# Reading a nanobody interface with a SpoIIAA-like protein

The target is a SpoIIAA-like protein from Desulfobaculum bizertense.

Target sequence: MIERIVLPQNSEALAFRICEKVTKEEYLDVVRPAAEEAFSGDKKIPLFIEVEPGTSFEVAALFEDSFVALKFHGKISRAAFVADEAWIKNTVSVVKTVLRIDAQTFPHEQRLDAIQWVTQ

Starting nanobody, numbered sequentially rather than by an antibody scheme: EVQLQASGGGLVQAGGSLRLSCAASRSISNAFLSGWYRQAPGKQRELVASIFGGGLALYPDSVKGRFAISRDNAENTVYLQMNSLKPEDTAVYYCNTIDPPGRVFWGQGTQVTVSS

Structure prediction before any mutation:
């Protein structure tokens, strides 16, 4: 499940909460429209993603267009990932390294720190 | 559990090629992500290639156009083709894979040495 959320103190940030199982349909219905709207201007946008423990991805959801960072990496100011699981940390490291995004992973107990960091 | 065995390293002259193999003890056809990393003496381990379950491959600029990652599901093996090797590619190379539950497994390293 993917839910678009609004961060305090920055209504222009693109933010999602992710839990349970992520499907291709959820990407097409939730993430893609929101990203196209948020990244339509010239201004760099903060990206905030919260991944709950036990979240998994449908293999069909791993197609090229599912990776917002690939299409819009030049329009991302900072990316914060709130997650506790090692595979998320590994995935963020890959995306950060390849796309040269200023990205950081925060444990759930540091959610407020992540919001402050990503909105600066 | 997945056991990973990295192999194919060795000594090669600058401009040469090597192919590294990362053999898995079980099927990796549904792996979420597999990757190759390297660590030179006194440096941190760094990513050199990754491949997602859907076949998307990503490379940092330092190796883009020279290295190619691939996956052979029939052999349960992830490959790294390294071309146009440079002395700065000298390192111990490691592979990893992430299974469907999200568990991360690492292979033992294989030494690659590129002489000038």
């Amino acid at each position: 499940m993917i839910e678009r959320i609004v961060l305090p103190q920055n209504s222009e940030a693109l933010a999602f909460r992710i839990c349970e199982k992520v499907t291709k349909e959820e990407y097409l219905d939730v993430v893609r429209p929101a990203a196209e709207e948020a990244f339509s201007g010239d201004k760099k946008i903060p990206l905030f993603i919260e991944v709950e423990p036990g979240t998994s991805f449908e293999v069909a959801a791993l197609f090229e267009d599912s990776f917002v960072a690939l299409k819009f990496h030049g329009k991302i100011s900072r990316a914060a990932f709130v997650a506790d699981e090692a595979w998320i940390k590994n995935t963020v490291s890959v995306v950060k390294t390849v796309l040269r995004i200023d990205a950081q992973t925060f444990p759930h107990e540091q959610r407020l720190d992540a919001i402050q960091w990503v909105t600066q | 559990e997945v056991q990973l065995q990295a192999s194919g390293g060795g000594l090669v002259q600058a401009g040469g090629s090597l192919r590294l193999s990362c053999a898995a003890s079980r099927s990796i056809s549904n792996a979420f992500l597999s990757g190759w990393y390297r660590q030179a003496p006194g440096k941190q381990r760094e990513l050199v290639a990754s491949i997602f379950g859907g076949g998307l491959a990503l490379y940092p600029d330092s190796v883009k156009g020279r290295f190619a990652i691939s996956r052979d599901n029939a052999e349960n093996t992830v490959y790294l083709q390294m071309n146009s090797l440079k002395p700065e590619d000298t390192a111990v190379y490691y592979c990893n894979t992430i299974d469907p539950p999200g568990r991360v497994f690492w292979g033992q390293g294989t030494q690659v040495t590129v002489s000038s």

Nothing here is measured in a lab: every structure is predicted, and every effect is judged from a computed score for the interface.

## CDR1, CDR2 and the target's helices

Round 1 changes Gly54 to Tyr in the binder's CDR2 loop, and predicted binding is weaker than for the starting design, our initial reference. The glycine only grazes target Leu62. A tyrosine offers more surface but allows the backbone less freedom; this variant has no reliable pose, so the cause stays open.

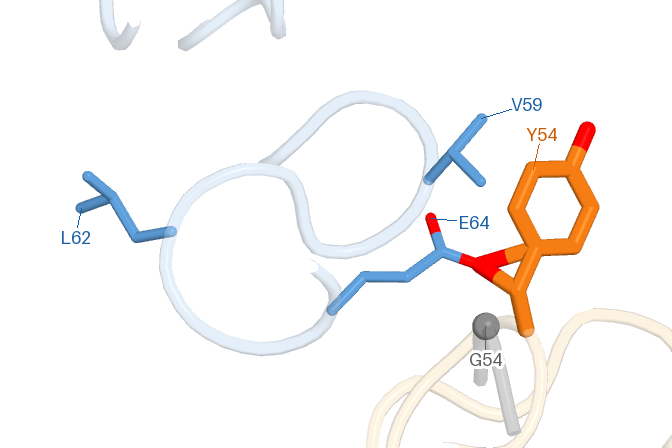
Gly54 to Tyr near target Val59, Leu62 and Glu64, with the old side chain gray, the new one orange and target residues blue. Each close-up shows one of several predicted models, with close polar atoms joined by dashes; the description keeps to bonds found in a majority of the models.

Round 2 tries Phe52 to Tyr, also in CDR2, which is expected to hurt. The phenylalanine rests against target Phe67 and Thr91. The variant cannot be placed with confidence, but burying a hydroxyl without a good partner would be a plausible cost.

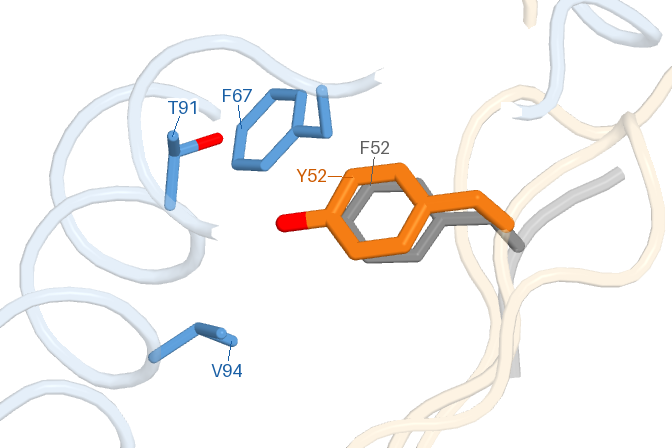
Phe52 to Tyr beside target Phe67, Thr91 and Val94.

Round 3 pairs Phe32 to Met in CDR1 with Ser50 to Asn in CDR2, and the calculation strongly disfavors the result. Binder Phe32 sits among target Phe57, Leu62, Trp87 and Thr91, while Ser50 meets target Val94. No dependable pose emerges. Losing a broad ring could be responsible, as could pressing a larger polar group against valine.

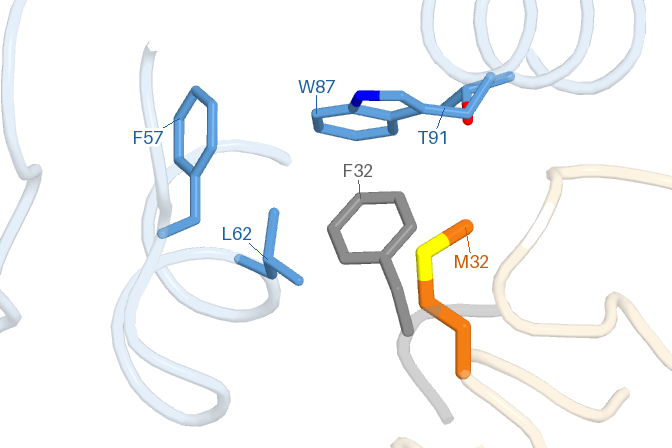
Phe32 to Met among target Phe57, Leu62, Trp87 and Thr91.

In round 4, Asn96 to Asp in CDR3 is predicted to impair binding. The asparagine lightly touches target Asn90, and the variant's placement is uncertain. Since the two side chains have nearly the same shape, a negative charge in a partly sheltered spot is a reasonable suspect.

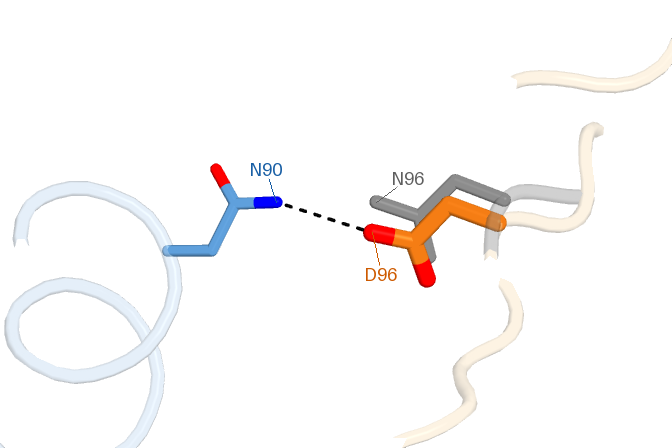
Asn96 to Asp next to target Asn90.

Round 5 combines Leu33 to Ile in CDR1 with Leu56 to Ile in CDR2, and predicted binding is far weaker. Binder Leu33 skims target Asn90, Thr91 and Val94, and Leu56 lies against target Glu64, Phe67 and Leu70. Isoleucine is similarly greasy but branches closer to the backbone, so shape may matter at either site, though there is no trustworthy pose to inspect. The starting design remains the reference.

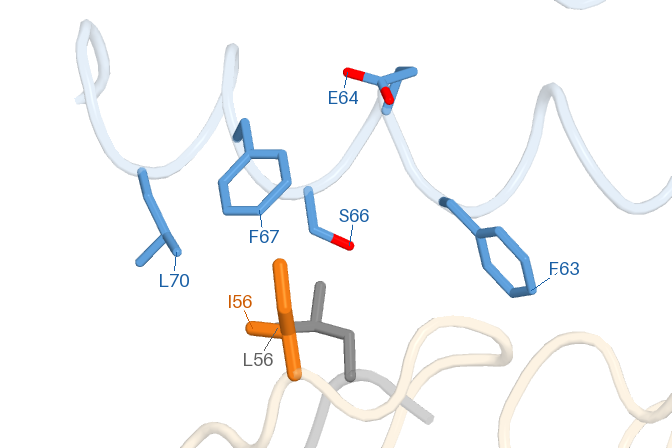
Leu56 to Ile with target Glu64, Phe67, Leu70 and their neighbors.

## CDR3 beside target Trp87

Round 6 changes Gly102 to Asp in CDR3, which is expected to help and becomes part of the reference. The glycine only brushes target Trp87, whereas the aspartate lies near target Glu85, a pairing of like charges that cannot explain the gain. The benefit may be indirect: binder Leu33 settles onto target Thr91 and Val94, and binder Pro100 onto Trp87. Meanwhile, binder Tyr37 loses its hydrogen bond to target Asn90, and Phe52 leaves target Thr91.

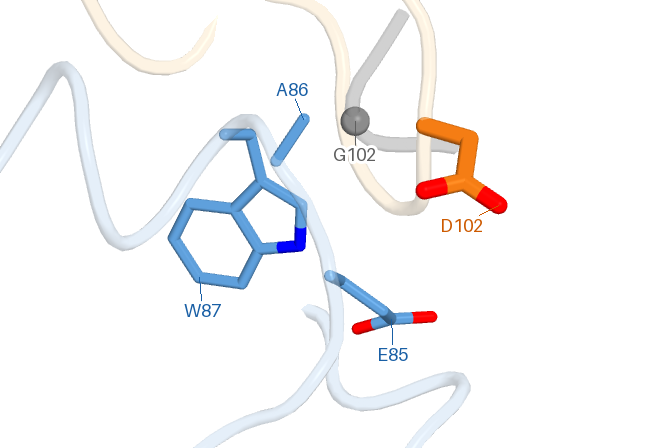
Gly102 to Asp near target Glu85, Ala86 and Trp87, with the old binder laid onto the new pose.

## The hydrophobic face from target Val59 to Val98

Round 7 makes two CDR1 substitutions, Asn30 to Trp and Leu33 to Phe, and is inferior by the score. Asn30 has a faint contact with target Val59, and the tryptophan finds no lasting partner. Phe33 keeps target Val94 but trades Thr91 for Asn90. Although binder Phe52 gains Val94, binder Phe32 loses target Phe57 and Thr91, and framework Leu47 loses target Thr97. The added bulk may be unsettling its neighbors.

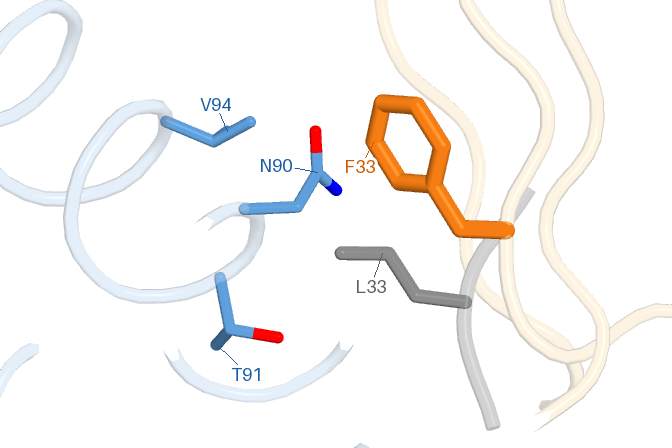
Leu33 to Phe against target Asn90, Thr91 and Val94.

With Gly53 to Tyr in CDR2, round 8 leaves predicted binding about the same, and the reference stands. The glycine grazes target Val59 and Leu62, and the ring makes fuller contact with that valine. Binder Pro100 gains target Leu62, but binder Phe32 loses target Phe57 and Trp87, so gains and losses may cancel.

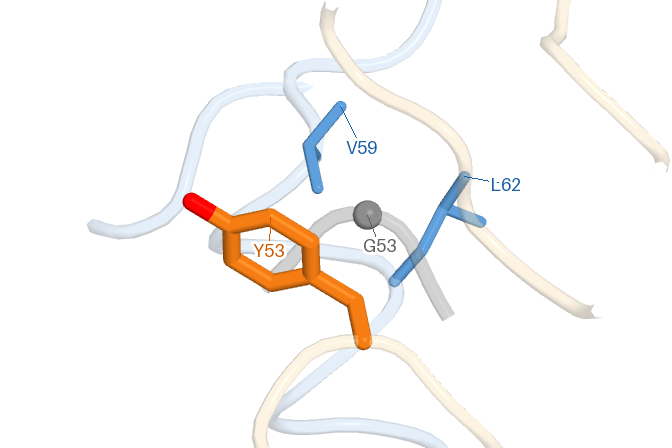
Gly53 to Tyr near target Val59 and Leu62.

Round 9 puts Gly54 to Trp and Leu58 to Trp into CDR2, a pair predicted to impair binding severely. Trp54 reaches target Phe63 and Ser66, where glycine offers little contact, and Trp58 adds target Thr97 to the leucine's contact with Val98. The pose shifts, giving binder Asn96 a hydrogen bond to target Asn90 and bringing binder Ile98 onto Thr91. The losses may matter more: Phe32 leaves target Phe57, Leu47 leaves target Val94, and the salt bridge from framework Asp61 to target Arg100 breaks.

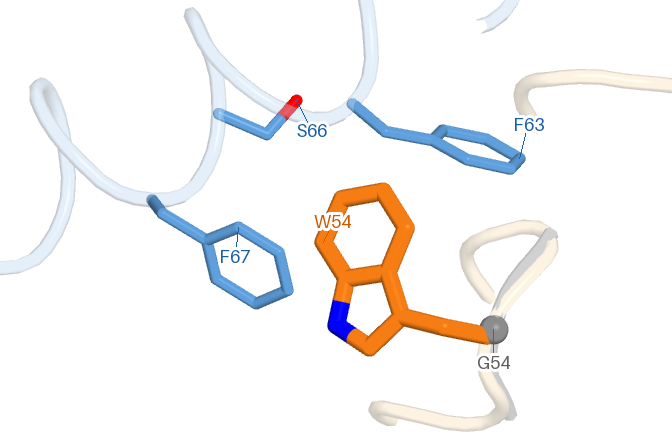
Gly54 to Trp near target Phe63, Ser66 and Phe67, with the old binder laid onto the new pose.

Round 10 joins Leu58 to Phe with Val104 to Asp in CDR3, and is expected to hurt badly. In the reference, these residues cover target Val98 and Trp87 respectively. The variant yields no convincing complex. A rigid ring might crowd the first site, and a carboxylate is a poor replacement for a nonpolar contact at the second.

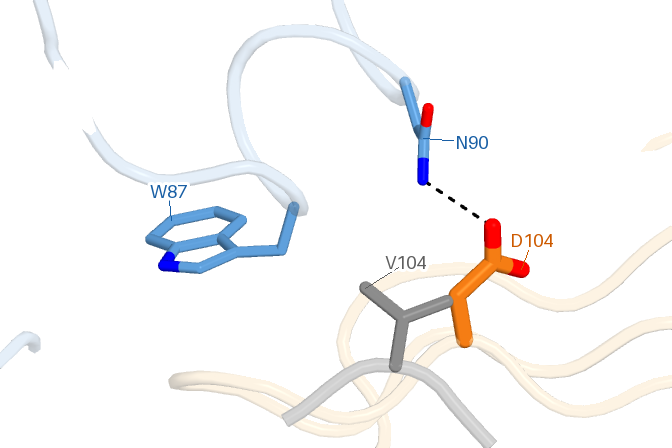
Val104 to Asp beside target Trp87 and Asn90.

Round 11 tests Leu58 to Ile alone, and it is far inferior by the score. Leucine fits against target Val98, while the isoleucine variant has no secure placement. Because the two are isomers, the result suggests that this position depends on shape as well as hydrophobicity.

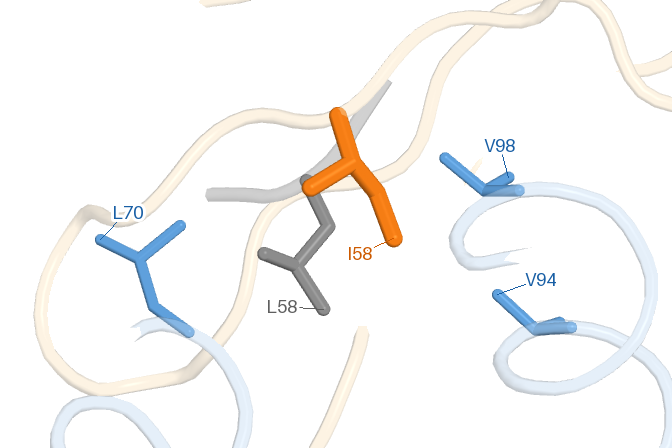
Leu58 to Ile among target Leu70, Val94 and Val98.

In round 12, Leu33 to Tyr makes predicted binding much weaker. The leucine nestles against target Thr91 and Val94. That space may be too tight for a long, polar-tipped ring, although the variant's pose is too uncertain to confirm it.

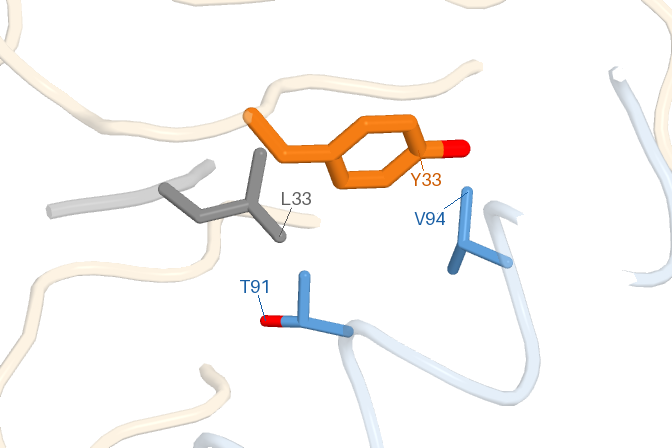
Leu33 to Tyr facing target Thr91 and Val94.

Round 13 repeats Leu33 to Tyr together with Phe52 to Trp, and the calculation disfavors the pair. Tyr33 keeps target Val94 but loses Thr91, a contact binder Phe32 also gives up. Trp52 retains target Phe67 and extends to Thr91 and Val94, and binder Tyr37 regains its hydrogen bond to Asn90. The setback is smaller than with Tyr33 alone, so the tryptophan seems to compensate in part.

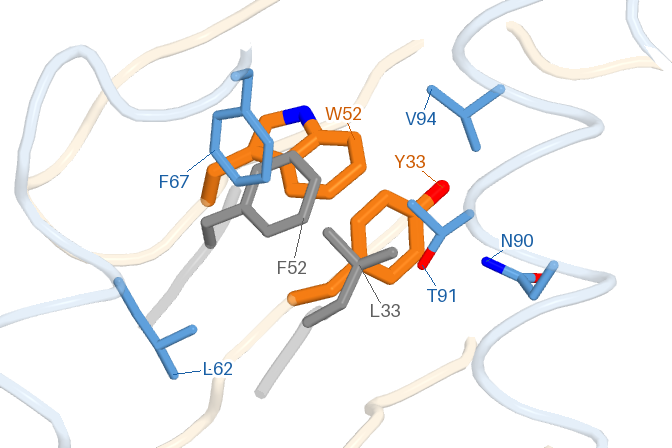
Phe52 to Trp and Leu33 to Tyr with target Leu62, Phe67, Asn90, Thr91 and Val94.

Round 14 brings Leu58 to Arg and, in CDR3, Pro101 to Ile, which together are predicted to impair binding greatly. Leu58 covers target Val98, while Pro101 touches target Gly54 and makes a backbone hydrogen bond to target Trp87. With no reliable pose, a charge on a greasy patch and a loosened CDR3 are both possible causes.

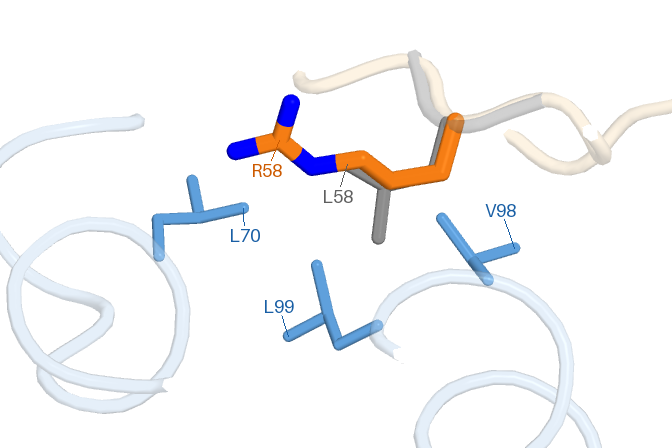
Leu58 to Arg near target Leu70, Val98 and Leu99, with the variant laid onto the earlier design's pose.

Round 15 returns to Phe52 to Tyr, now with Asp102 present, and predicted binding is again weaker. The phenylalanine's packing against target Phe67 gives way to a glancing touch on Val94, and binder Leu33 loses both Thr91 and Val94. One extra hydroxyl appears enough to disturb this cluster.

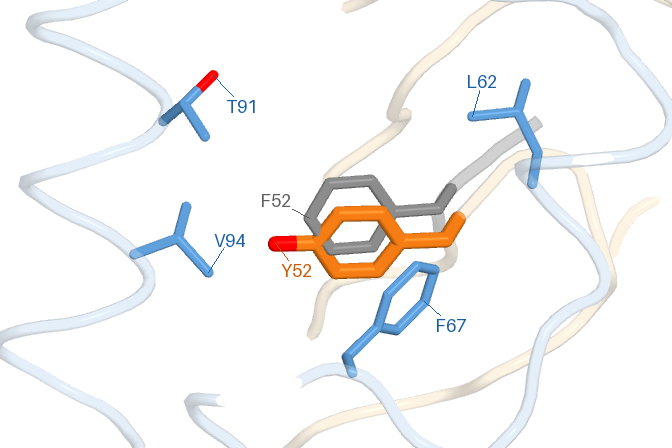
Phe52 to Tyr amid target Leu62, Phe67, Thr91 and Val94.

## The end of CDR2 and the tip of CDR3

Round 16 changes the binder's Tyr59 to Phe, at the end of CDR2, and the calculation is essentially indifferent. Either ring only skims target Val98, so the hydroxyl seems to contribute little. The substitution is not kept.

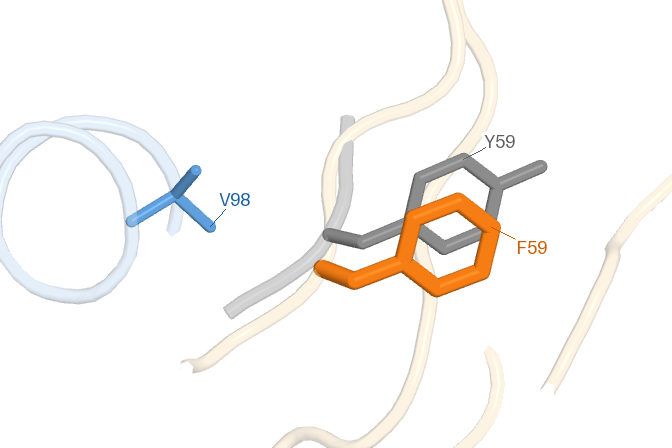
Binder Tyr59 to Phe near target Val98.

Round 17 combines Tyr59 to Val with Asp102 to Pro; predicted binding is stronger, and both enter the reference. Binder position 59 still only skims target Val98. Pro102, however, lies against target Trp87, and the like-charge pairing with Glu85 is gone. The pose shifts, with binder Tyr37 and Asn96 hydrogen bonding to target Asn90 and framework Pro60 meeting target Thr97, while Phe32 loses target Phe57 and Pro100 loses Trp87. Proline against an aromatic ring is attractive chemistry, but neither substitution is tested alone.

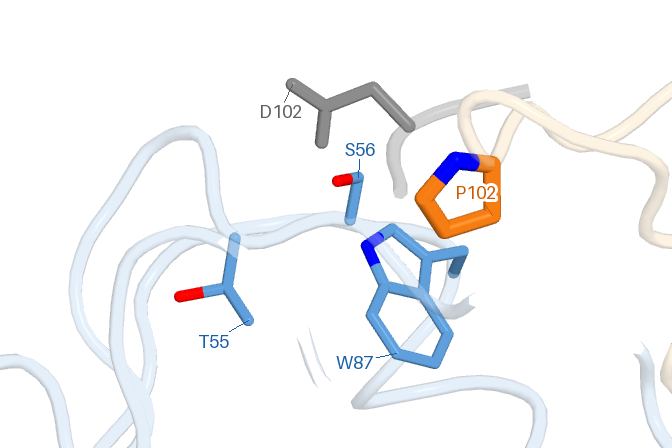
Asp102 to Pro near target Thr55, Ser56 and Trp87, with the old binder laid onto the new pose.

Round 18 takes the binder's Val59 to Ile, which is superior by the score and is carried forward. Its marginal contact with target Val98 is unchanged and does not explain the result. Elsewhere, binder Asn30, Phe32 and Phe52 gain target Val59, Phe57 and Thr91 respectively, while the new contacts of Pro60 and Asn96 lapse. A subtle change in how the binder sits may be involved.

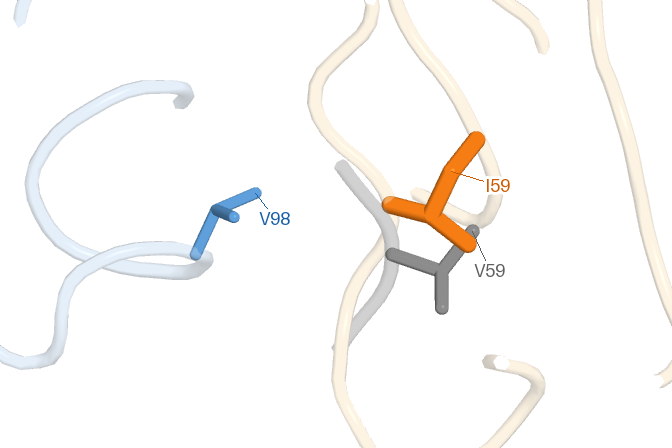
Binder Val59 to Ile near target Val98.

## The loops along target Val59 to Phe67

Round 19 pairs Gly54 to Tyr with Pro100 to Asp in CDR3, and the calculation favors the result, making it the reference. Where glycine grazes target Leu62, Tyr54 lies against target Phe63 and Phe67 and hydrogen bonds to Ser66, using both its ring and its hydroxyl. Asp100 touches target Val59, whereas the proline has no steady partner. Binder Phe32 trades target Phe57 and Trp87 for Val59 and Phe63, Phe52 gains target Ser66, and Asn30 leaves target Val59.

The same tyrosine is disfavored in round 1, so its value appears to depend on context. Asp100, the earlier substitutions or both may let it fit, and the gain belongs to the pair.

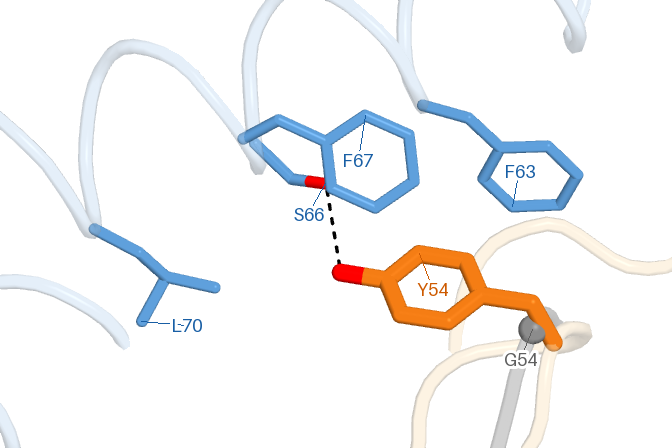
Gly54 to Tyr with target Phe63, Ser66, Phe67 and Leu70, with the old binder laid onto the new pose.

## The whole interface

The round 19 design is the best overall, with a confidently modelled interface and far stronger predicted binding than the start. It carries Gly54 to Tyr, Tyr59 to Ile, Pro100 to Asp and Gly102 to Pro.

Final sequence: EVQLQASGGGLVQAGGSLRLSCAASRSISNAFLSGWYRQAPGKQRELVASIFGYGLALIPDSVKGRFAISRDNAENTVYLQMNSLKPEDTAVYYCNTIDDPPRVFWGQGTQVTVSS

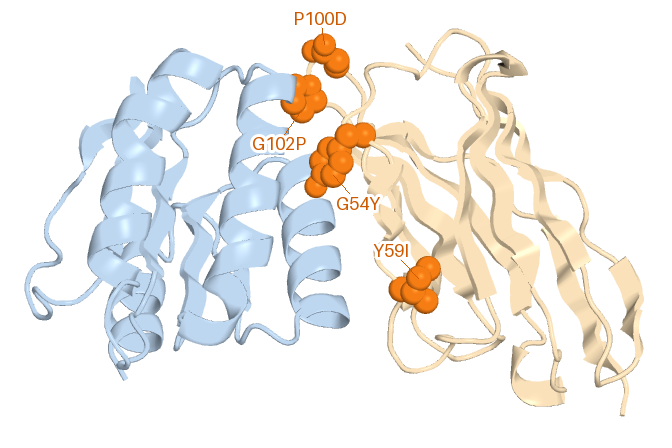
The final complex, with the target pale blue, the binder pale orange and side chains that differ from the start as orange spheres.

The predictions favor a closely fitted, mostly nonpolar surface over the target's helices. Aromatics cover one side: binder Phe32 meets target Val59, Leu62, Phe63 and Thr91, while binder Phe52 and Tyr54 gather around target Ser66. Leucines continue the surface, with Leu33 and Leu47 on target Val94, Leu56 on target Leu70 and Leu58 on target Val98. In CDR3, nonpolar Ile98, Pro102 and Val104 surround target Trp87. The favored design also has polar anchors, with binder Tyr37 and Asn96 hydrogen bonding to target Asn90, and binder Asp61 pairing with target Arg100.

The calculations argue against rings at binder position 33, a hydroxyl on Phe52 and a negative charge at 96. Every variant that replaces Leu58 fares much worse, though only isoleucine is tested alone. They leave more room where the starting binder makes little contact, favoring isoleucine at 59, proline at 102 and tyrosine at 54 with aspartate at 100, in the combinations seen here. Added bulk is best avoided wherever it would displace the leucine packing or the salt bridge.